Side-chain substitutions in a minibinder against a PTS EIIA type-2 domain-containing protein

The starting design was a 63-residue minibinder that laid two helices against its target, a PTS EIIA type-2 domain-containing protein. All structures and binding outcomes described here came from computation, and none from measurement.

Target sequence: MQEINLEQVLDEEIMGVQLPGNSKEDTIHYLAKLLLDKGYIKEIDGFVKDIYYRESLGKTGIGNFIAIPHGQSESVITNGIAIGEFKNEIPWETLDEKPVRIVCLFCVKAGDGGENEHLRMLAALAGKLGNDEVVAQLLNAKNVSEMKKAFL

Starting binder sequence: DEDEELLNLAKELITNIIRKIGEENPDLSPAEIQRTINFGIKAFAIIVGGPLAVKFRAFAAKQ

Binder helix 1 ran along a helical stretch of the target, with Leu6, Leu9 and Leu13 covering residues from target Glu115 to Ala123, while binder Lys20 formed a salt bridge with target Glu3. From helix 2, Ala43, Phe44 and Ile47 gathered around target Leu119 and Leu122, and binder Phe39 and Ile46 reached the target loop bearing Ile62. Each trial was compared with the reference, meaning the best design up to that point.

Trial 1 made the substitution Lys42→Trp in helix 2, where the lysine lay against target loop residues Ile62 and Leu95. Predicted affinity decreased. The variant could not be placed reliably on the target, so there were no new contacts to read. A rigid indole may have fitted poorly where a slender, flexible chain had been.

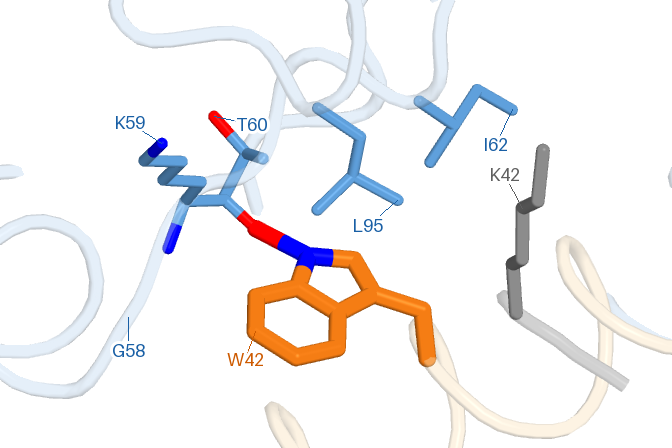
Lys42→Trp, with the old side chain in gray, the new one in orange and target residues, including Ile62 and Leu95, in blue. Each close-up shows one of several predicted models, with close polar atoms joined by dashes; only those that persist from model to model count as bonds in the text.

Trial 2 replaced the same lysine, still beside target Ile62 and Leu95, through Lys42→Val. This was also predicted to be deleterious, and the binding mode was again uncertain. Since neither a large nor a small hydrophobe served, lysine's reach, charge or helix-forming tendency probably mattered.

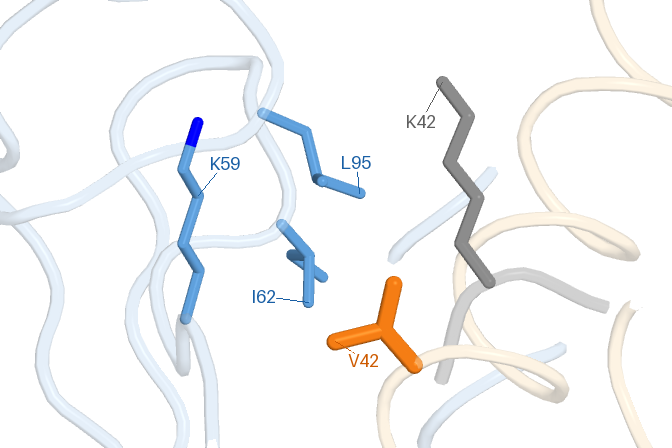
Lys42→Val beside target Lys59, Ile62 and Leu95.

Trial 3 combined Leu9→Ile + Ala43→Lys + Phe44→Met. Leu9 had touched target Asn116, Leu119 and Arg120, Ala43 had met target Leu122, and Phe44 had covered target Leu119, Leu122 and Ala123. The set lowered predicted affinity and left no dependable model of the complex. A long, charged lysine facing a leucine was a plausible cause, but its effect was not isolated.

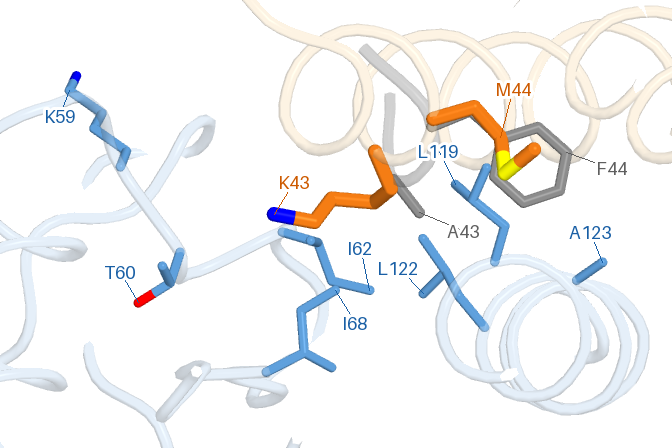
Ala43→Lys + Phe44→Met near target Ile62, Ile68, Leu119, Leu122 and Ala123.

Trial 4 tested Thr36→Arg in helix 2. The threonine had rested on target Gly127 and Gly130 and hydrogen-bonded to the backbone of the latter. Predicted affinity increased, and the variant became the reference. Arg36 lay over target Gly130 and Asn131, while binder Ile17 gained contact with target Ala123. Glycines leave a helix surface open, and a long side chain lying across it may have more than repaid the lost hydrogen bond.

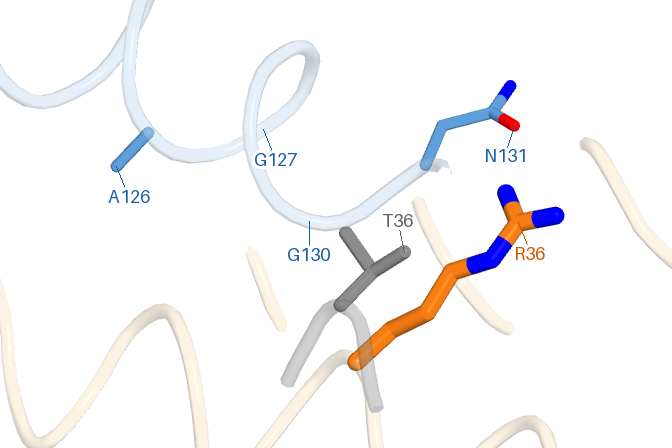
Thr36→Arg with target Ala126, Gly127, Gly130 and Asn131.

Trial 5 introduced Ala10→Ile in helix 1, where the alanine only grazed target Leu119. The substitution was predicted to be deleterious. Ile10 did settle against that leucine, but binder Leu9 lost its own contact with it. The extra bulk seemed to compete with a neighbor for the same surface.

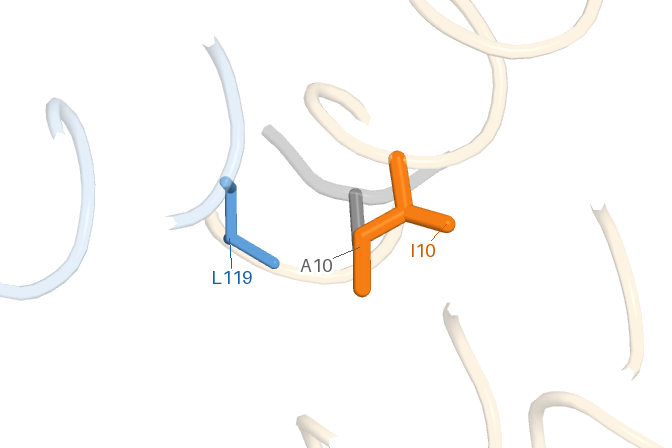
Ala10→Ile next to target Leu119.

In trial 6, Ile46→Tyr changed the helix 2 residue nestled among target Thr60, Ile62 and Ile68. Predicted affinity decreased sharply, and no trustworthy bound arrangement emerged. This largely aliphatic loop surface probably could not accommodate a long aromatic ring with a polar tip.

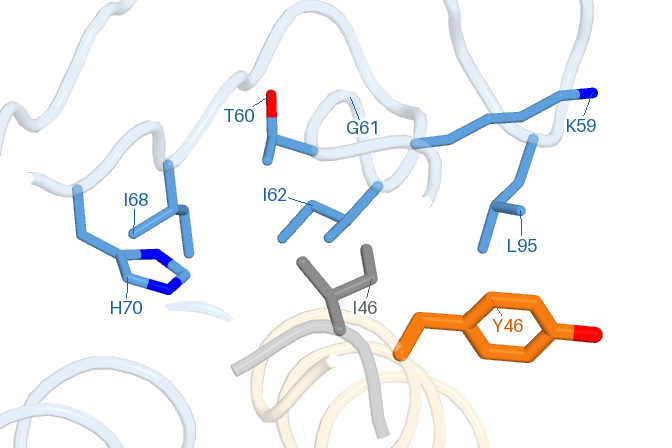
Ile46→Tyr among target Thr60, Ile62, Ile68 and His70.

Trial 7 applied Lys42→Val to the reference carrying Arg36, in which the lysine leaned on target Leu95. The decrease in predicted affinity was large this time, and the binder's placement was unresolved. Valine is short and a poor helix former, either of which could explain a penalty in both backgrounds.

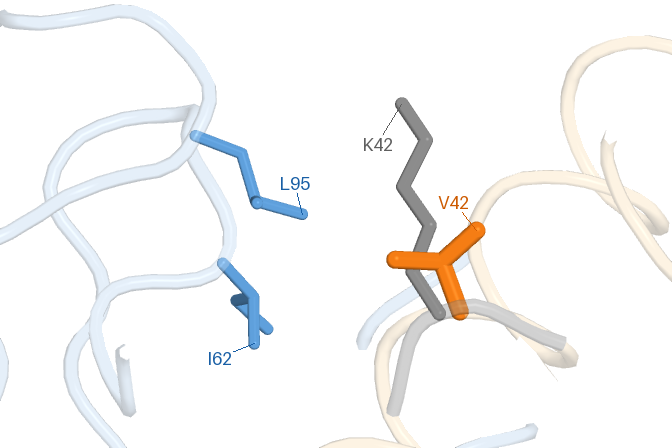
Lys42→Val with target Ile62 and Leu95.

Trial 8 made Lys20→Arg at the helix 1 position paired with target Glu3. It was predicted to be neutral, so lysine stayed. Arginine formed the same salt bridge, suggesting that either positive side chain could do the job.

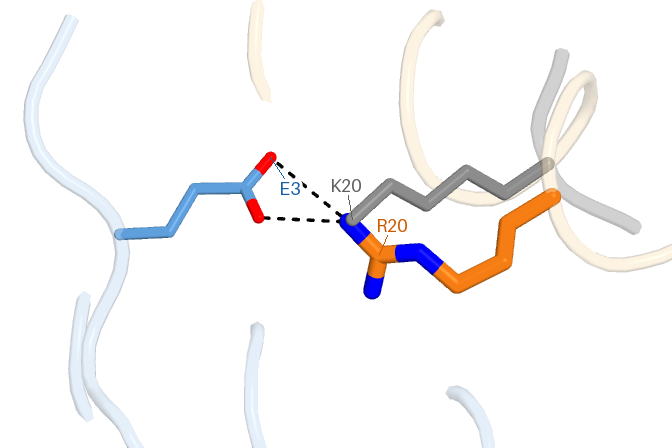
Lys20→Arg opposite target Glu3.

Trial 9 reversed a charge on helix 1 with Glu12→Lys, where the glutamate had touched target Met1. Predicted affinity was essentially unchanged, as was the reference. Lysine kept the contact, which likely depended on the side chain's carbon stem more than on its charge.

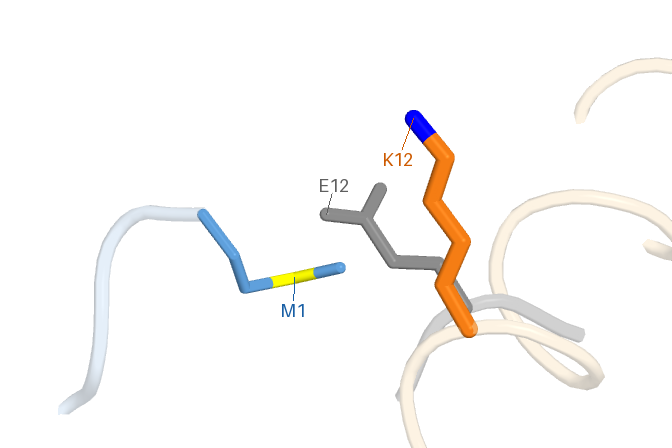
Glu12→Lys beside target Met1.

Trial 10 brought together Leu9→Trp + Glu12→Leu + Gly49→Gln. Leu9 had sat on target Asn116, Leu119 and Arg120, and Glu12 on target Met1, while Gly49, in a binder loop, had no lasting partner. The combination was predicted to be deleterious. The binder shifted, leaving Trp9 and Leu12 without stable contacts and Gln49 just brushing the target around Arg54 to Lys59. Binder Ile46 picked up target Leu95, but binder Asn16 and Ile47 lost target Met1 and His118, respectively. The tryptophan may have been too large for its site, although the other substitutions could have contributed.

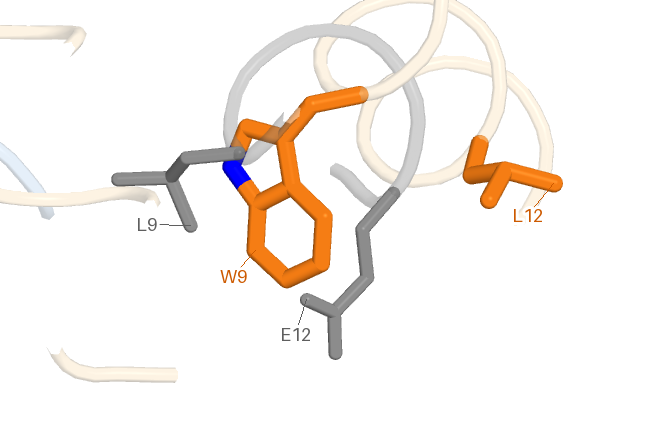
Leu9→Trp + Glu12→Leu, with the old binder laid onto the new pose and no target residue near enough to be drawn.

Trial 11 tried Leu13→Ile in helix 1, at a leucine contacting target Met1, Leu119, Arg120 and Ala123. Predicted affinity decreased, and the complex could not be modelled with confidence. The two residues are isomers, so shape was the likely issue: isoleucine branches next to the backbone, whereas leucine carries its branch farther out.

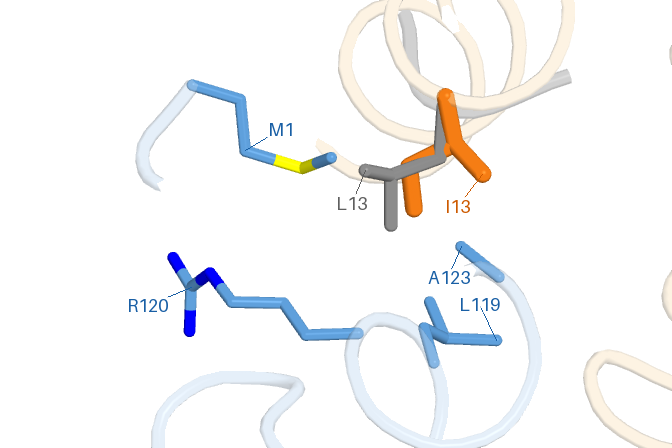
Leu13→Ile with target Met1, Leu119, Arg120 and Ala123.

Trial 12 shortened a helix 2 side chain with Ile47→Val. In the reference, the isoleucine touched target Ile68, His70, His118, Leu119 and Leu122, and its backbone hydrogen-bonded to target Arg54. The substitution was predicted to be beneficial and was carried forward. Val47 retained only target His118, Leu119 and Leu122, so the contacts did not explain the gain. One possibility is that removing a carbon relieved crowding.

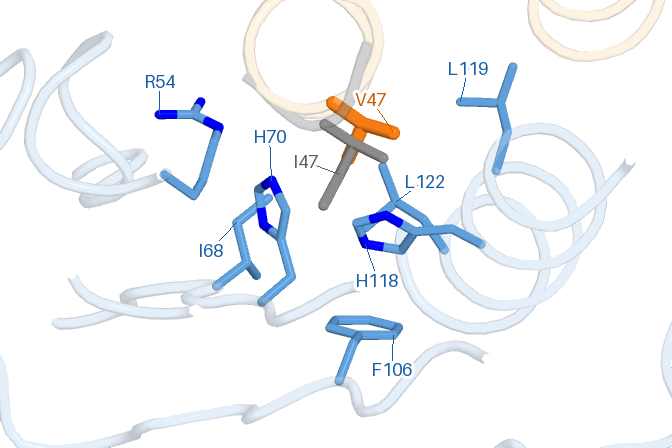
Ile47→Val surrounded by target Arg54, Ile68, His70, His118, Leu119 and Leu122.

Trial 13 trimmed the glutamate lying on target Met1 through Glu12→Asp. Predicted affinity held about level, and the substitution was not kept. Aspartate had no persistent contact with the target, which implied that touching the methionine from this position was worth little.

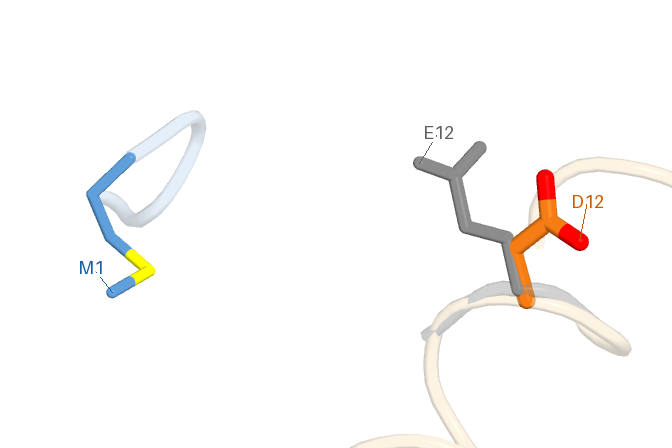
Glu12→Asp near target Met1.

Trial 14 used Leu13→Tyr to put a ring where leucine had met target Met1, Leu119, Arg120 and Ala123. This was predicted to be strongly deleterious. Tyr13 touched target Leu122 and Ala123 but gave up the other partners, and binder Leu9 lost target Arg120. Together with the isoleucine result, this pointed to a site closely matched to leucine's shape.

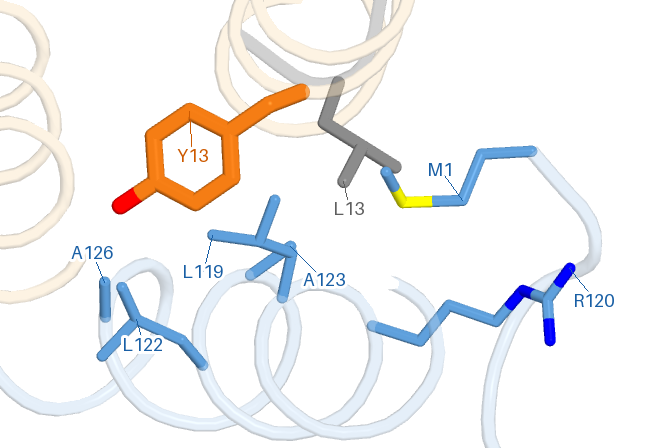
Leu13→Tyr with target Met1, Leu119, Arg120, Leu122 and Ala123.

Trial 15 combined Glu2→Lys + Leu9→Phe + Ala43→Thr. Glu2, early in helix 1, had sat near the similarly charged target Asp112. Leu9 had contacted target Asn116, Leu119 and Arg120, and Ala43 had faced target Leu122. Predicted affinity decreased steeply. Yet Lys2 formed a salt bridge with target Asp112, Phe9 added target Met1 to leucine's partners, and Thr43 kept target Leu122. Elsewhere, binder Leu13 lost target Arg120 and binder Phe39 lost target Ile66. Added bulk at position 9 or 43 may have disturbed those neighbors, though the contacts hardly accounted for so large a drop.

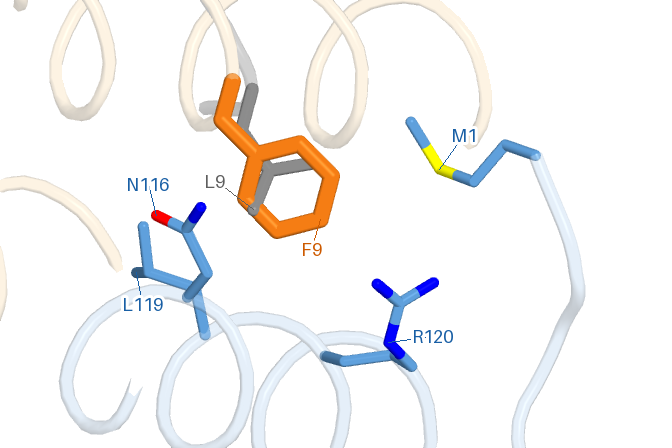
Leu9→Phe against target Met1, Asn116, Leu119 and Arg120.

Trial 16 exchanged the glutamate beside target Met1 for a hydrophobic residue, Glu12→Ile. The effect was predicted to be neutral, and glutamate remained. Isoleucine also touched the methionine. With acidic, basic and nonpolar residues faring alike, binder position 12 appeared to be peripheral.

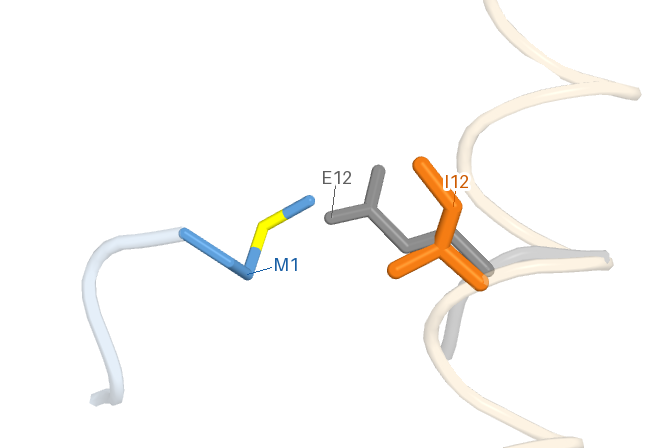
Glu12→Ile alongside target Met1.

Trial 17 made Phe44→Ile in helix 2, where the ring had spanned target Leu119, Leu122 and Ala123. An increase in predicted affinity made this the new reference. Ile44 kept only target Leu119, and binder Val48 now reached that residue too, while binder Leu13 lost target Arg120. A smaller aliphatic group may have let the next helical turn settle against the target.

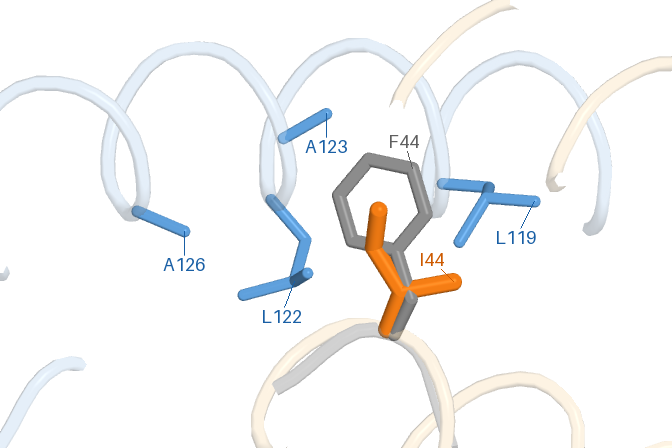
Phe44→Ile facing target Leu119, Leu122, Ala123 and Ala126.

Trial 18 joined Leu6→Arg + Ile17→Leu + Val48→Leu. On helix 1, Leu6 had touched target Glu115 and Leu119, and Ile17 had touched target Ala123. On helix 2, Val48 had met target Leu119. The set was predicted to be beneficial and was kept. Arg6 formed a salt bridge with target Glu115, Leu17 lay on target Gly127, and Leu48 only skimmed target Leu119. Binder Leu13 regained target Arg120, binder Ile44 left target Leu119, and binder Glu2 was no longer close to target Asp112. Better charge matching was a reasonable explanation, but no single substitution could be credited.

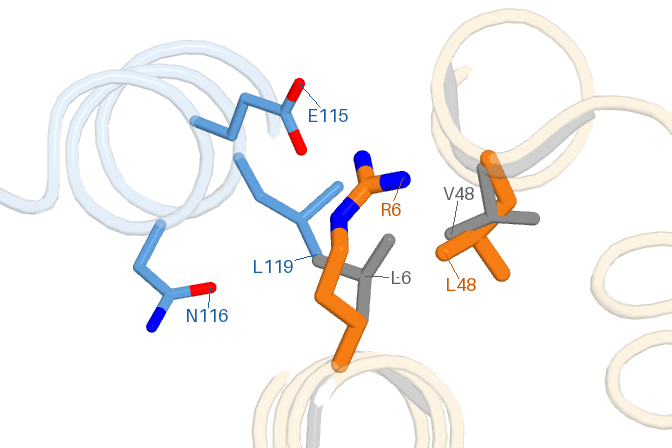
Leu6→Arg + Val48→Leu with target Glu115, Asn116 and Leu119.

That variant ranked best overall, with a confidently modelled interface and a predicted affinity far above that of the start. It carried Leu6→Arg + Ile17→Leu + Thr36→Arg + Phe44→Ile + Ile47→Val + Val48→Leu.

Final binder sequence: DEDEERLNLAKELITNLIRKIGEENPDLSPAEIQRRINFGIKAIAIVLGGPLAVKFRAFAAKQ

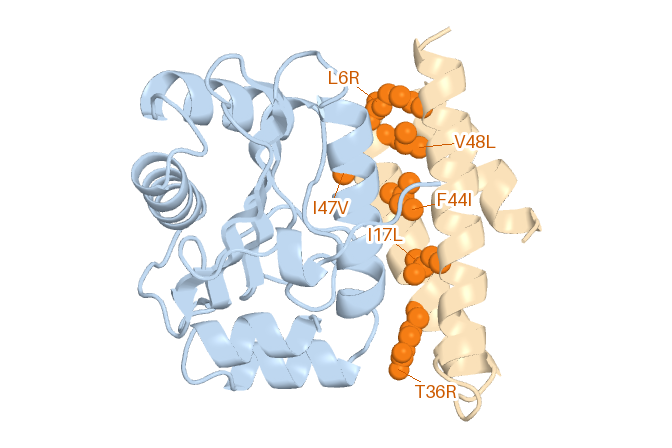
The whole final complex, with the target in pale blue, the binder in pale orange and the side chains that differ from the start as orange spheres.

For this target, the predictions favored a compact aliphatic core over target Leu119, Leu122 and Ala123. On the binder, that meant leucine at 13, isoleucine at 44 and valine at 47, alongside Leu9 and Ala43, which were varied only in combinations. Facing the target loops, they favored isoleucine at binder position 46, whose backbone also hydrogen-bonded to target Arg54, and a flexible lysine at 42. Binder Phe39 linked target Ile62 and Ile66 to the helix around target Leu129, but was never varied.

Around that core, the predictions favored long, positive binder side chains: Arg36 over target Gly130, with a hydrogen bond to target Asn131 in the final model, lysine or arginine at 20 for target Glu3, and, less certainly, Arg6 for target Glu115. Binder position 12 tolerated every single substitution tried. The changes to avoid were tyrosine at 13 or 46, isoleucine at 10 or 13, tryptophan or valine at 42, and probably extra bulk at 9 or 43. Within the core, predicted affinity seemed to depend more on how well a side chain fitted than on how much of the target it touched.